Researcher: The target is the predicted RNA binding protein YcfA from Bacillota, a HicA-like mRNA interferase family member with a dsRBD-like fold, or possibly one domain of it.

Target sequence: MASIKFGDIVKLLKANGFVRVRVSGSHYQYKKAGHKGTVTVPCHGKDIAIGTLLSIEKQSGLSFRQA

Starting antibody Fv, numbered sequentially along each chain: VH: QVQLPESGPRLVKPSETLSLTCSVSGELVSSSYYRWTWIRQHPGKGLEWIGNIDGSGSTDYSPSLKTRLTISIDTSKNQFYLRLNSATAADTAVYYCAREAAFILSGGRRVYWMDVWGQGTTVTVSS VL: DIVMTQSPLSLPVTPGEPASISCRSSQSLLTPNGLDLLDWYLQKPGQSPQLLIYLASIRASGVPDRFSGSGSGTYFTLKISRVEAEDVGVYYCMQGFKSPYTFGQGTKVEIK

Structure prediction before any mutation:
Amino acid sequence: MASIKFGDIVKLLKANGFVRVRVSGSHYQYKKAGHKGTVTVPCHGKDIAIGTLLSIEKQSGLSFRQA
Amino acid sequence: QVQLPESGPRLVKPSETLSLTCSVSGELVSSSYYRWTWIRQHPGKGLEWIGNIDGSGSTDYSPSLKTRLTISIDTSKNQFYLRLNSATAADTAVYYCAREAAFILSGGRRVYWMDVWGQGTTVTVSS
Amino acid sequence: DIVMTQSPLSLPVTPGEPASISCRSSQSLLTPNGLDLLDWYLQKPGQSPQLLIYLASIRASGVPDRFSGSGSGTYFTLKISRVEAEDVGVYYCMQGFKSPYTFGQGTKVEIK
């Protein structure tokens, strides 16, 4: 289980120029100018499952591995 | 599991060179994601950053030590090193090596933190 | 050089009670990207330092939920919601904003 929380992912996405563009059900969607596609982040729970974290990394092009 | 044991002489005479080795296991010192760092702790005092080196050999040194300091890397042995010339009693400390993990920001700036530390080795500079 | 000042320097605590440590920097640690380059380390007796919090508020892997970091710019706080006996040691803040990277003086947390 990764130690990264929903709020941590949002903080790091915003630090890289992503902005929230939509809330759909239990998920927030983020976009960045010049970046293809959206990043979908769950808006629940404190810890993010590793599979969800890997999906966010693929969608965003960022690495959240460590600490 | 990443481990970073430090090694080297425990006693160094004044004016001689203080030389330490950090032996890295569980990660390659050549990794493009990490930096490799030396920190020391003087007796009864806090922590002092000495300098770091990345996998390509690029270094950053504390200005107070820069003229005496060399940090180097050997990718074939998976080690990095501290060399501090012209040792004085003020260099007496516990020396730690550490790994710096990174987060890469848009625009290429990296931000770092020390996520793994060695166990430390005590070096005394005395006649 | 950026000067890091911790308060208090000594913090006697009773197990089960909250604890709070502050760290002030002589310059802002906030990047244009909105990240504060402030980390917290714990050095337990006889051990090397270990990472607790990075980027002001993100807990390192394996660090219990009772530890939290907050603050921005020049003022930062580490809180322990309910102190346990294993939390004793010296807590250091560190800035990673500008070389040379610098630590606070340390806060010694010990049981009353």
């Amino acid at each position: 289980m990764a130690s990264i929380k929903f709020g941590d992912i949002v903080k790091l996405l915003k630090a890289n120029g992503f902005v929230r563009v939509r809330v759909s059900g239990s998920h927030y969607q983020y976009k960045k100018a010049g970046h293809k596609g959206t990043v979908t982040v769950p808006c629940h729970g404190k810890d993010i499952a590793i599979g969800t974290l890997l999906s966010i990394e693929k969608q965003s092009g960022l690495s959240f591995r460590q600490a | 599991q990443v481990q970073l044991p430090e090694s080297g002489p425990r006693l160094v005479k004044p004016s001689e060179t203080l030389s330490l080795t950090c032996s890295v296991s569980g990660e390659l010192v050549s990794s493009s994601y990490y930096r490799w760092t030396w920190i020391r702790q003087h007796p009864g005092k806090g922590l002092e950053w000495i300098g770091n080196i990345d996998g390509s050999g690029s270094t950053d040194y504390s200005p107070s030590l820069k003229t005496r300091l060399t940090i180097s890397i050997d990718t074939s042995k998976n080690q990095f090193y501290l060399r501090l010339n012209s040792a004085t009693a003020a260099d007496t400390a516990v020396y730690y090596c550490a790994r710096e993990a990174a987060f890469i920001l848009s625009g290429g700036r990296r931000v770092y933190w020390m996520d793994v530390w060695g166990q430390g080795t005590t070096v005394t500079v005395s006649s | 050089d950026i000067v890091m000042t911790q308060s208090p320097l000594s913090l006697p605590v009773t197990p089960g009670e909250p604890a709070s440590i502050s760290c002030r920097s002589s310059q802002s640690l906030l990047t244009p990207n909105g990240l504060d380059l402030l980390d917290w380390y714990l050095q337990k007796p006889g051990q090397s330092p270990q990472l607790l919090i990075y980027l002001a508020s993100i807990r390192a892997s394996g660090v219990p939920d009772r530890f939290s970091g907050s603050g921005s710019g020049t003022y930062f706080t580490l809180k322990i919601s309910r102190v346990e006996a294993e939390d004793v040691g010296v807590y250091y803040c560190m800035q990673g904003f500008k070389s040379p990277y610098t630590f606070g003086q340390g806060t010694k947390v010990e049981i009353k």

Modeller: Every structure and outcome here is a computed view of the interface, with no laboratory measurement behind it.

Researcher: The first trial is heavy F103N with light L35T. In CDR-H3, F103 rests against target L12, L62 and F64; in CDR-L1, L35 lies against target K11 and A15. True or false: the variant is predicted to bind less tightly than the starting design, our incumbent.

Modeller: True, so the incumbent stays. No reliable bound arrangement emerges. Both substitutions replace a hydrophobic side chain with a smaller, polar one, which probably weakens packing, but their effects cannot be separated here.

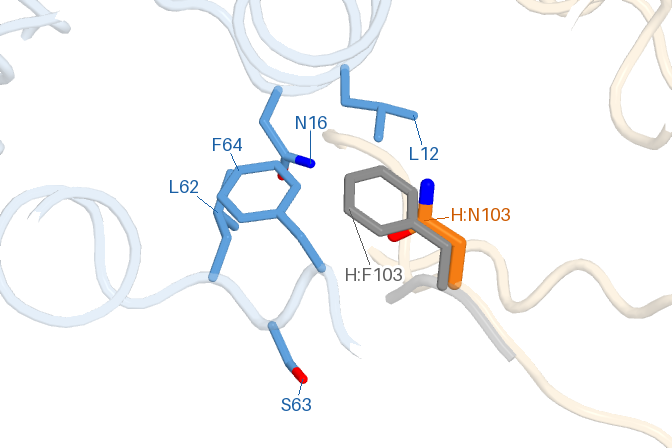
Heavy F103N overlaid on the earlier pose near target L12, L62 and F64, with the old side chain gray, the new one orange and target residues blue. Here and below, any dashes link polar atoms that lie close in one sampled model; the text counts only contacts that most of the models share.

Researcher: Next is heavy I104P, where the backbone hydrogen-bonds to target N16. True or false: predicted binding changes very little.

Modeller: False; it improves, and I104P is carried forward. Proline keeps that bond and adds contact with target L62. Heavy F103 and S106 now pack against target N16, and S106 forms a backbone-to-backbone hydrogen bond with target A15. Heavy L105 loses target A15, and light L55 loses its bond to target K11. Proline's ring may hold the loop in a better-fitting shape.

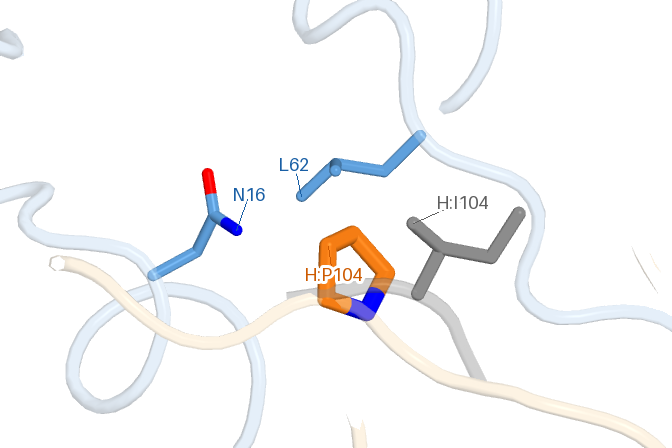
Heavy I104P beside target N16 and L62.

Researcher: Heavy F103 now touches target L12, N16, L62 and F64. What does F103Y do to predicted affinity?

Modeller: It reduces it sharply. Tyrosine still meets target L12 and hydrogen-bonds to its backbone, but gives up the other contacts. Heavy P104 also loses target L62, while heavy D115 reaches target A67. Accommodating the hydroxyl seems to displace the ring from its hydrophobic seat.

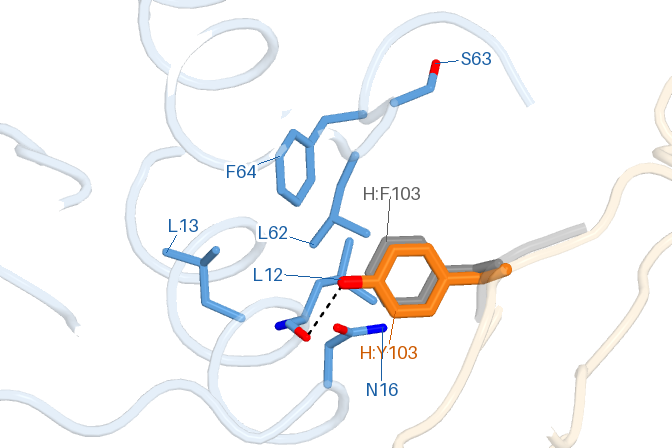
Heavy F103Y among target L12, N16, L62 and F64.

Researcher: Light N33, in CDR-L1, touches target A15 and hydrogen-bonds to its backbone. Is my colleague right to expect poorer binding from N33F?

Modeller: Yes, the prediction is weaker. Phenylalanine keeps the packing but cannot supply the hydrogen bond. Heavy S106 trades its bond to target A15 for one to the N16 backbone, and both it and heavy F103 stop packing against N16. The asparagine probably helps position this end of the target helix.

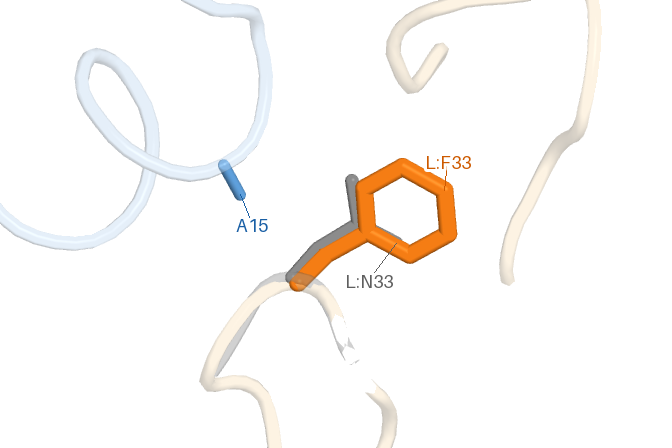
Light N33F beside target A15.

Researcher: Consider light L35F/R59K. L35 covers target K11, L12 and A15. R59, in CDR-L2, has a backbone hydrogen bond to target S3 and sits near the like-charged K5. True or false: modelled binding is weaker than the incumbent's.

Modeller: True, by a wide margin, and the complex has no dependable pose. The ring may crowd the helix, while lysine leaves the charge repulsion unresolved. Either substitution could be responsible.

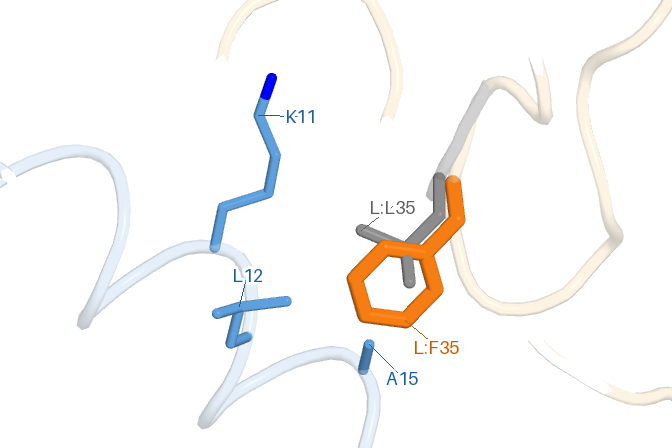
Light L35F overlaid on the earlier pose near target K11, L12 and A15.

Researcher: Light S57, in CDR-L2, hydrogen-bonds to target K11. True or false: S57L makes little difference to computed binding.

Modeller: False; it deteriorates badly, and the antibody cannot be placed with confidence. Leucine probably brings too much nonpolar bulk next to the charged target residues D8 and K11.

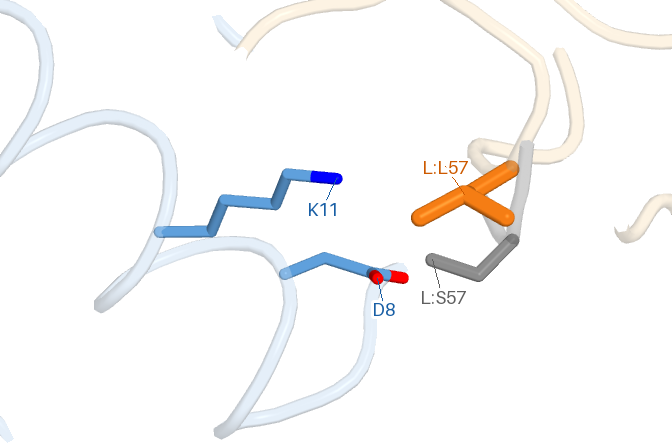
Light S57L near target D8 and K11.

Researcher: What happens to predicted affinity if that same serine, the partner of target K11, takes the substitution S57W?

Modeller: It falls steeply, again without a trustworthy pose. Tryptophan is larger still, which supports the idea that there is little room here.

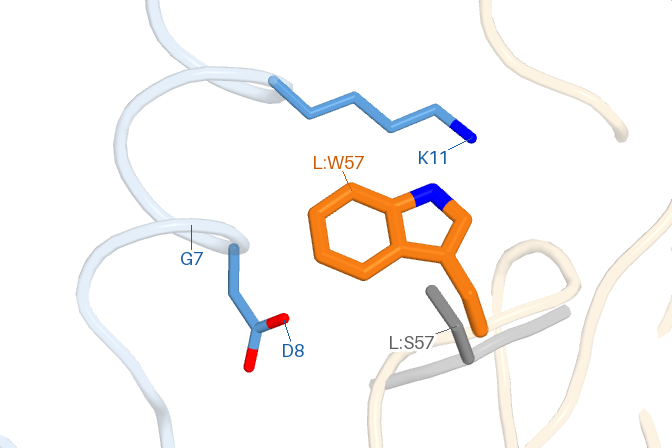
Light S57W near target G7, D8 and K11.

Researcher: My colleague expects light S57T, replacing the same hydrogen-bonding serine, to bind more poorly than the incumbent. Do the predictions agree?

Modeller: No, they favor it, and S57T joins the incumbent. Threonine only grazes target D8 and K11, so the hydrogen bond is evidently dispensable. Light S61 gains contact with target Q66. A small polar residue seems to fit, perhaps with a minor shift of the loop, though the contacts do not fully explain the gain.

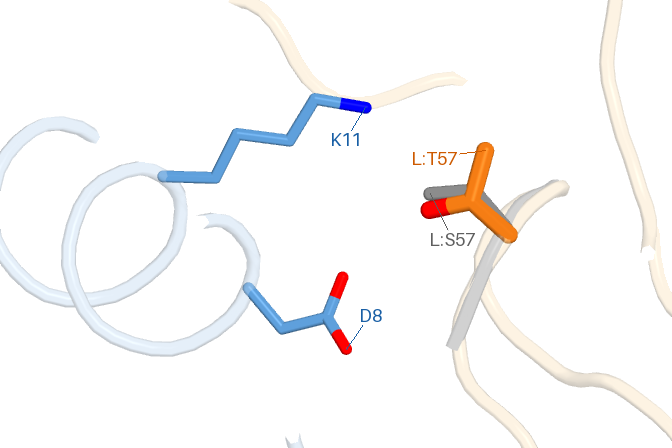
Light S57T near target D8 and K11.

Researcher: Now heavy S106A with light G96S. S106 bonds backbone-to-backbone with target A15 and packs against N16; G96, in CDR-L3, has no consistent target contact. True or false: the pair is predicted to bind less tightly.

Modeller: False; modelled binding is tighter, and both are kept. Alanine preserves serine's contacts, so the hydroxyl appears unnecessary, while light S96 makes no lasting contact either. The contacts do not account for the improvement, and neither substitution can be credited alone.

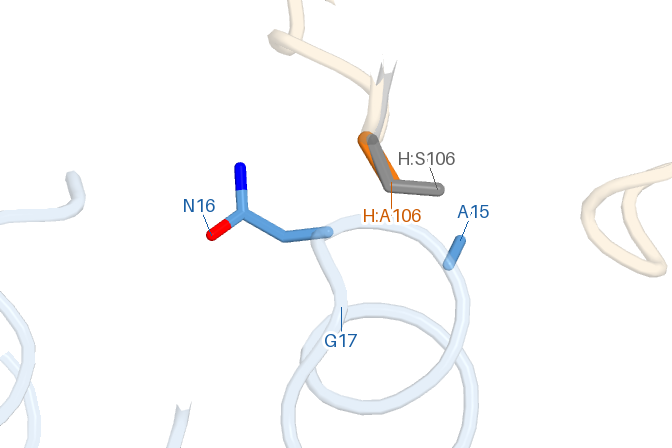
Heavy S106A beside target A15, N16 and G17.

Researcher: Light K98, also in CDR-L3, makes no steady contact with the target. True or false: K98Q barely changes predicted binding.

Modeller: True, and the incumbent keeps lysine. Glutamine is likewise out of reach, which probably explains why removing the charge matters so little.

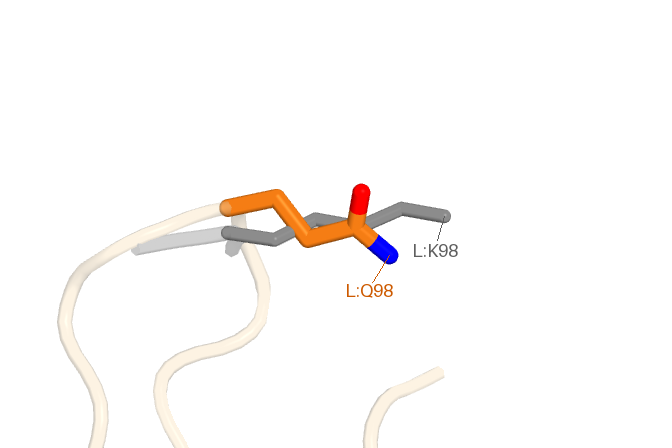
Light K98Q, with no target residue close enough to show.

Researcher: Heavy Y33, in CDR-H1, also lacks a persistent target contact. What does Y33K do to computed affinity?

Modeller: It raises it, so Y33K is carried forward. Lysine forms no stable contact either. An indirect effect on neighbouring loops is possible, but the contacts offer no explanation.

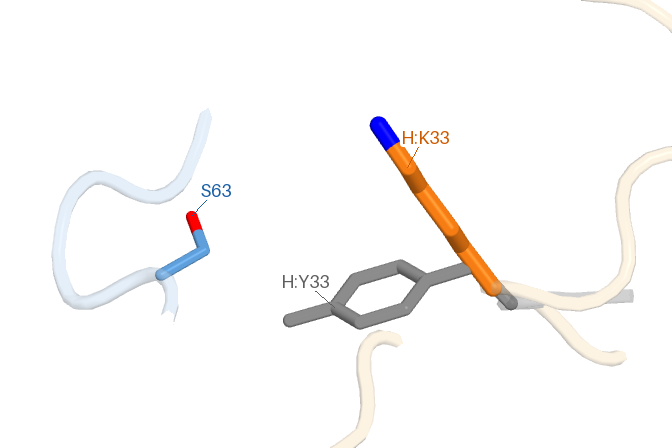
Heavy Y33K with target S63.

Researcher: Take heavy F103I with light R59Q. F103 sits against target L12, N16, L62 and F64, and R59 is near target K5. Is the variant predicted to bind more poorly, as my colleague thinks?

Modeller: Yes, much more poorly. Isoleucine holds only target L12 and L62, and glutamine brushes target K5 and D8. Heavy A106 loses target N16, light L35 loses L12, and light I58 loses I4. There are gains: light D65 forms a salt bridge with target K5, light T57 bonds to K11, and heavy L105 meets A15. These apparently cannot offset the lost packing, although neither substitution is isolated.

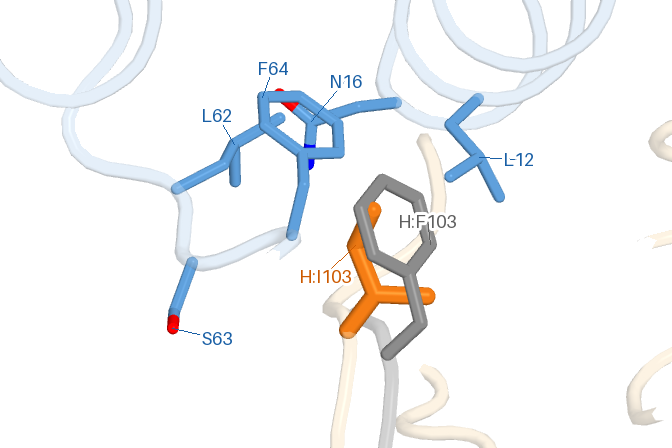
Heavy F103I among target L12, N16, L62 and F64.

Researcher: Heavy F103H puts a different ring against those same target residues. True or false: it is expected to bind less tightly than the incumbent.

Modeller: True, far less tightly. Histidine retains target L12 and L62 and hydrogen-bonds to the S63 backbone, but misses N16 and F64. Heavy P104 loses target L62, and light D65 approaches the like-charged target D47. As with tyrosine, a new hydrogen bond seems a poor exchange for phenylalanine's fit.

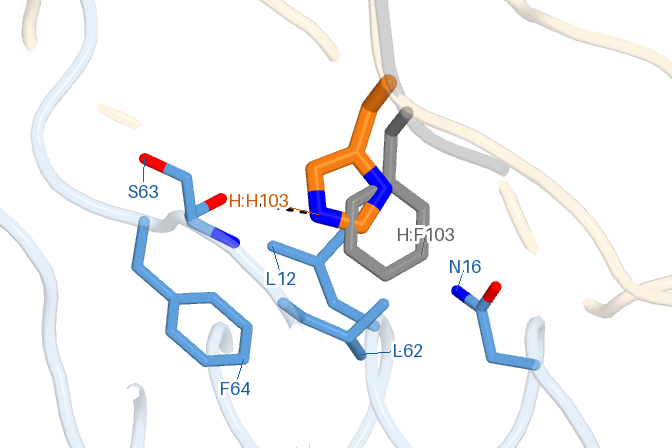
Heavy F103H among target L12, L62, S63 and F64.

Researcher: Here is heavy F103N alone, again replacing the ring that meets target L12, N16, L62 and F64. True or false: modelled binding hardly changes.

Modeller: False; it drops greatly, leaving no credible pose. In this incumbent, F103N needs no second substitution to disrupt the predicted complex. A small amide presumably cannot cover the hydrophobic patch.

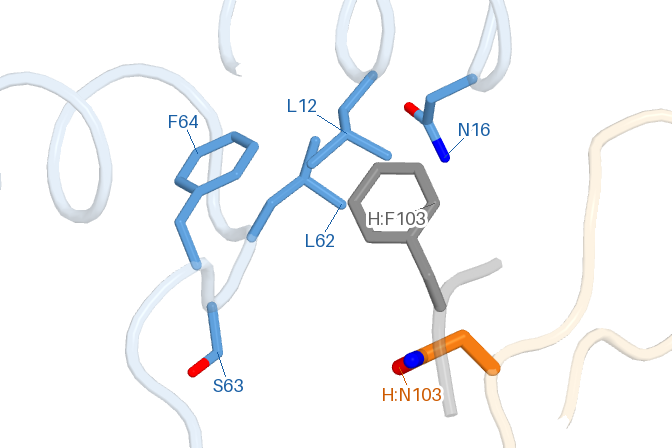
Heavy F103N overlaid on the earlier pose near target L12, N16, L62 and F64.

Researcher: Heavy A101, in CDR-H3, only skims target Q66. What does A101S do to predicted affinity?

Modeller: It leaves it about the same, so alanine stays. Serine has no regular target contact, suggesting that the original glancing touch contributes little.

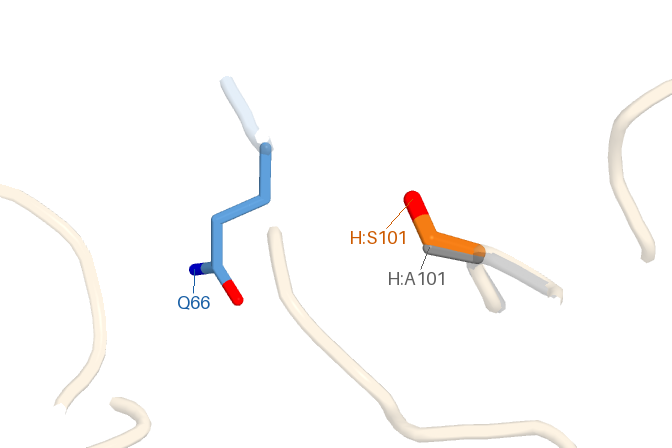
Heavy A101S near target Q66.

Researcher: Heavy W113, further along CDR-H3, packs against target Q66. My colleague expects W113S to weaken binding. Is that the prediction?

Modeller: Yes, and the loss is large, with no convincing placement on the target. Serine lacks tryptophan's broad surface. The ring may also support the long loop, though that is an inference.

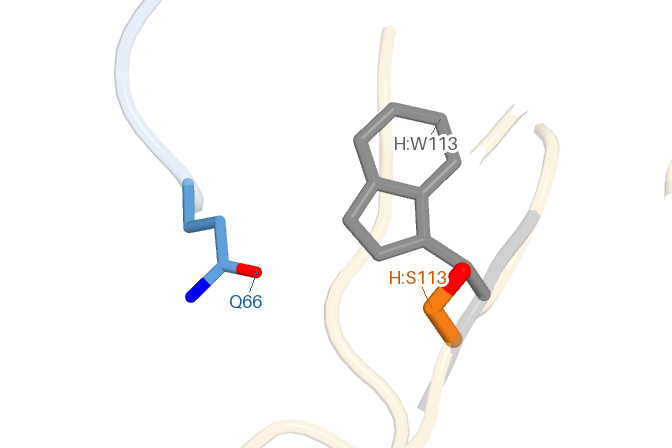
Heavy W113S near target Q66.

Researcher: Next, heavy A106P with light R59Q. A106 has the backbone bond to target A15 and packs against N16, while R59 neighbours target K5. True or false: predicted binding is weaker than the incumbent's.

Modeller: True, much weaker, and the incumbent stands. Proline still touches target N16, but the bond to A15 disappears, and heavy F103 loses N16. Light Q59 makes only faint contact with target S3 and K5. Proline has no backbone NH to donate, a plausible cause, but R59Q may contribute too.

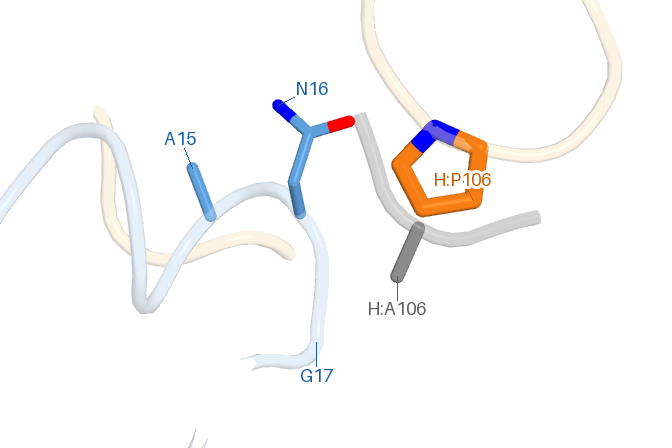
Heavy A106P beside target A15, N16 and G17.

Researcher: Which design comes out best overall?

Modeller: The one carrying heavy Y33K/I104P/S106A and light S57T/G96S. It is predicted to bind far better than the start, with a confidently modelled interface.

Final sequences: VH: QVQLPESGPRLVKPSETLSLTCSVSGELVSSSKYRWTWIRQHPGKGLEWIGNIDGSGSTDYSPSLKTRLTISIDTSKNQFYLRLNSATAADTAVYYCAREAAFPLAGGRRVYWMDVWGQGTTVTVSS VL: DIVMTQSPLSLPVTPGEPASISCRSSQSLLTPNGLDLLDWYLQKPGQSPQLLIYLATIRASGVPDRFSGSGSGTYFTLKISRVEAEDVGVYYCMQSFKSPYTFGQGTKVEIK

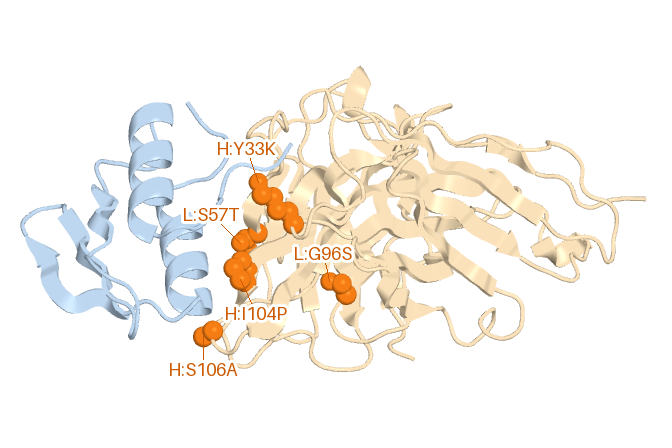
The whole final complex, with the target pale blue, the binder pale orange and side chains that differ from the start as orange spheres.

Researcher: What does this target want from a binder?

Modeller: The predictions favor phenylalanine at heavy 103, against the hydrophobic patch of target L12, L62 and F64. Around target A15 and N16, they favor backbone hydrogen bonds from proline at heavy 104 and a small residue at heavy 106, supported by asparagine at light 33. Tryptophan at heavy 113 covers target Q66.

On the light chain, the aliphatic L35 and I58 lie along the target helix from D8 to A15, and position 57 suits a small polar side chain, preferably threonine. Heavy K33 and light S96 are retained without a contact-based explanation, the latter only as part of a pair. Light R59 remains near target K5 despite the like charge; its replacements appear only in pairs, so its role is unresolved.

The predictions argue against bulk at light 57, shrinking heavy 113, losing the hydrogen bonds to target A15, and trading the packing of heavy F103 for a polar contact.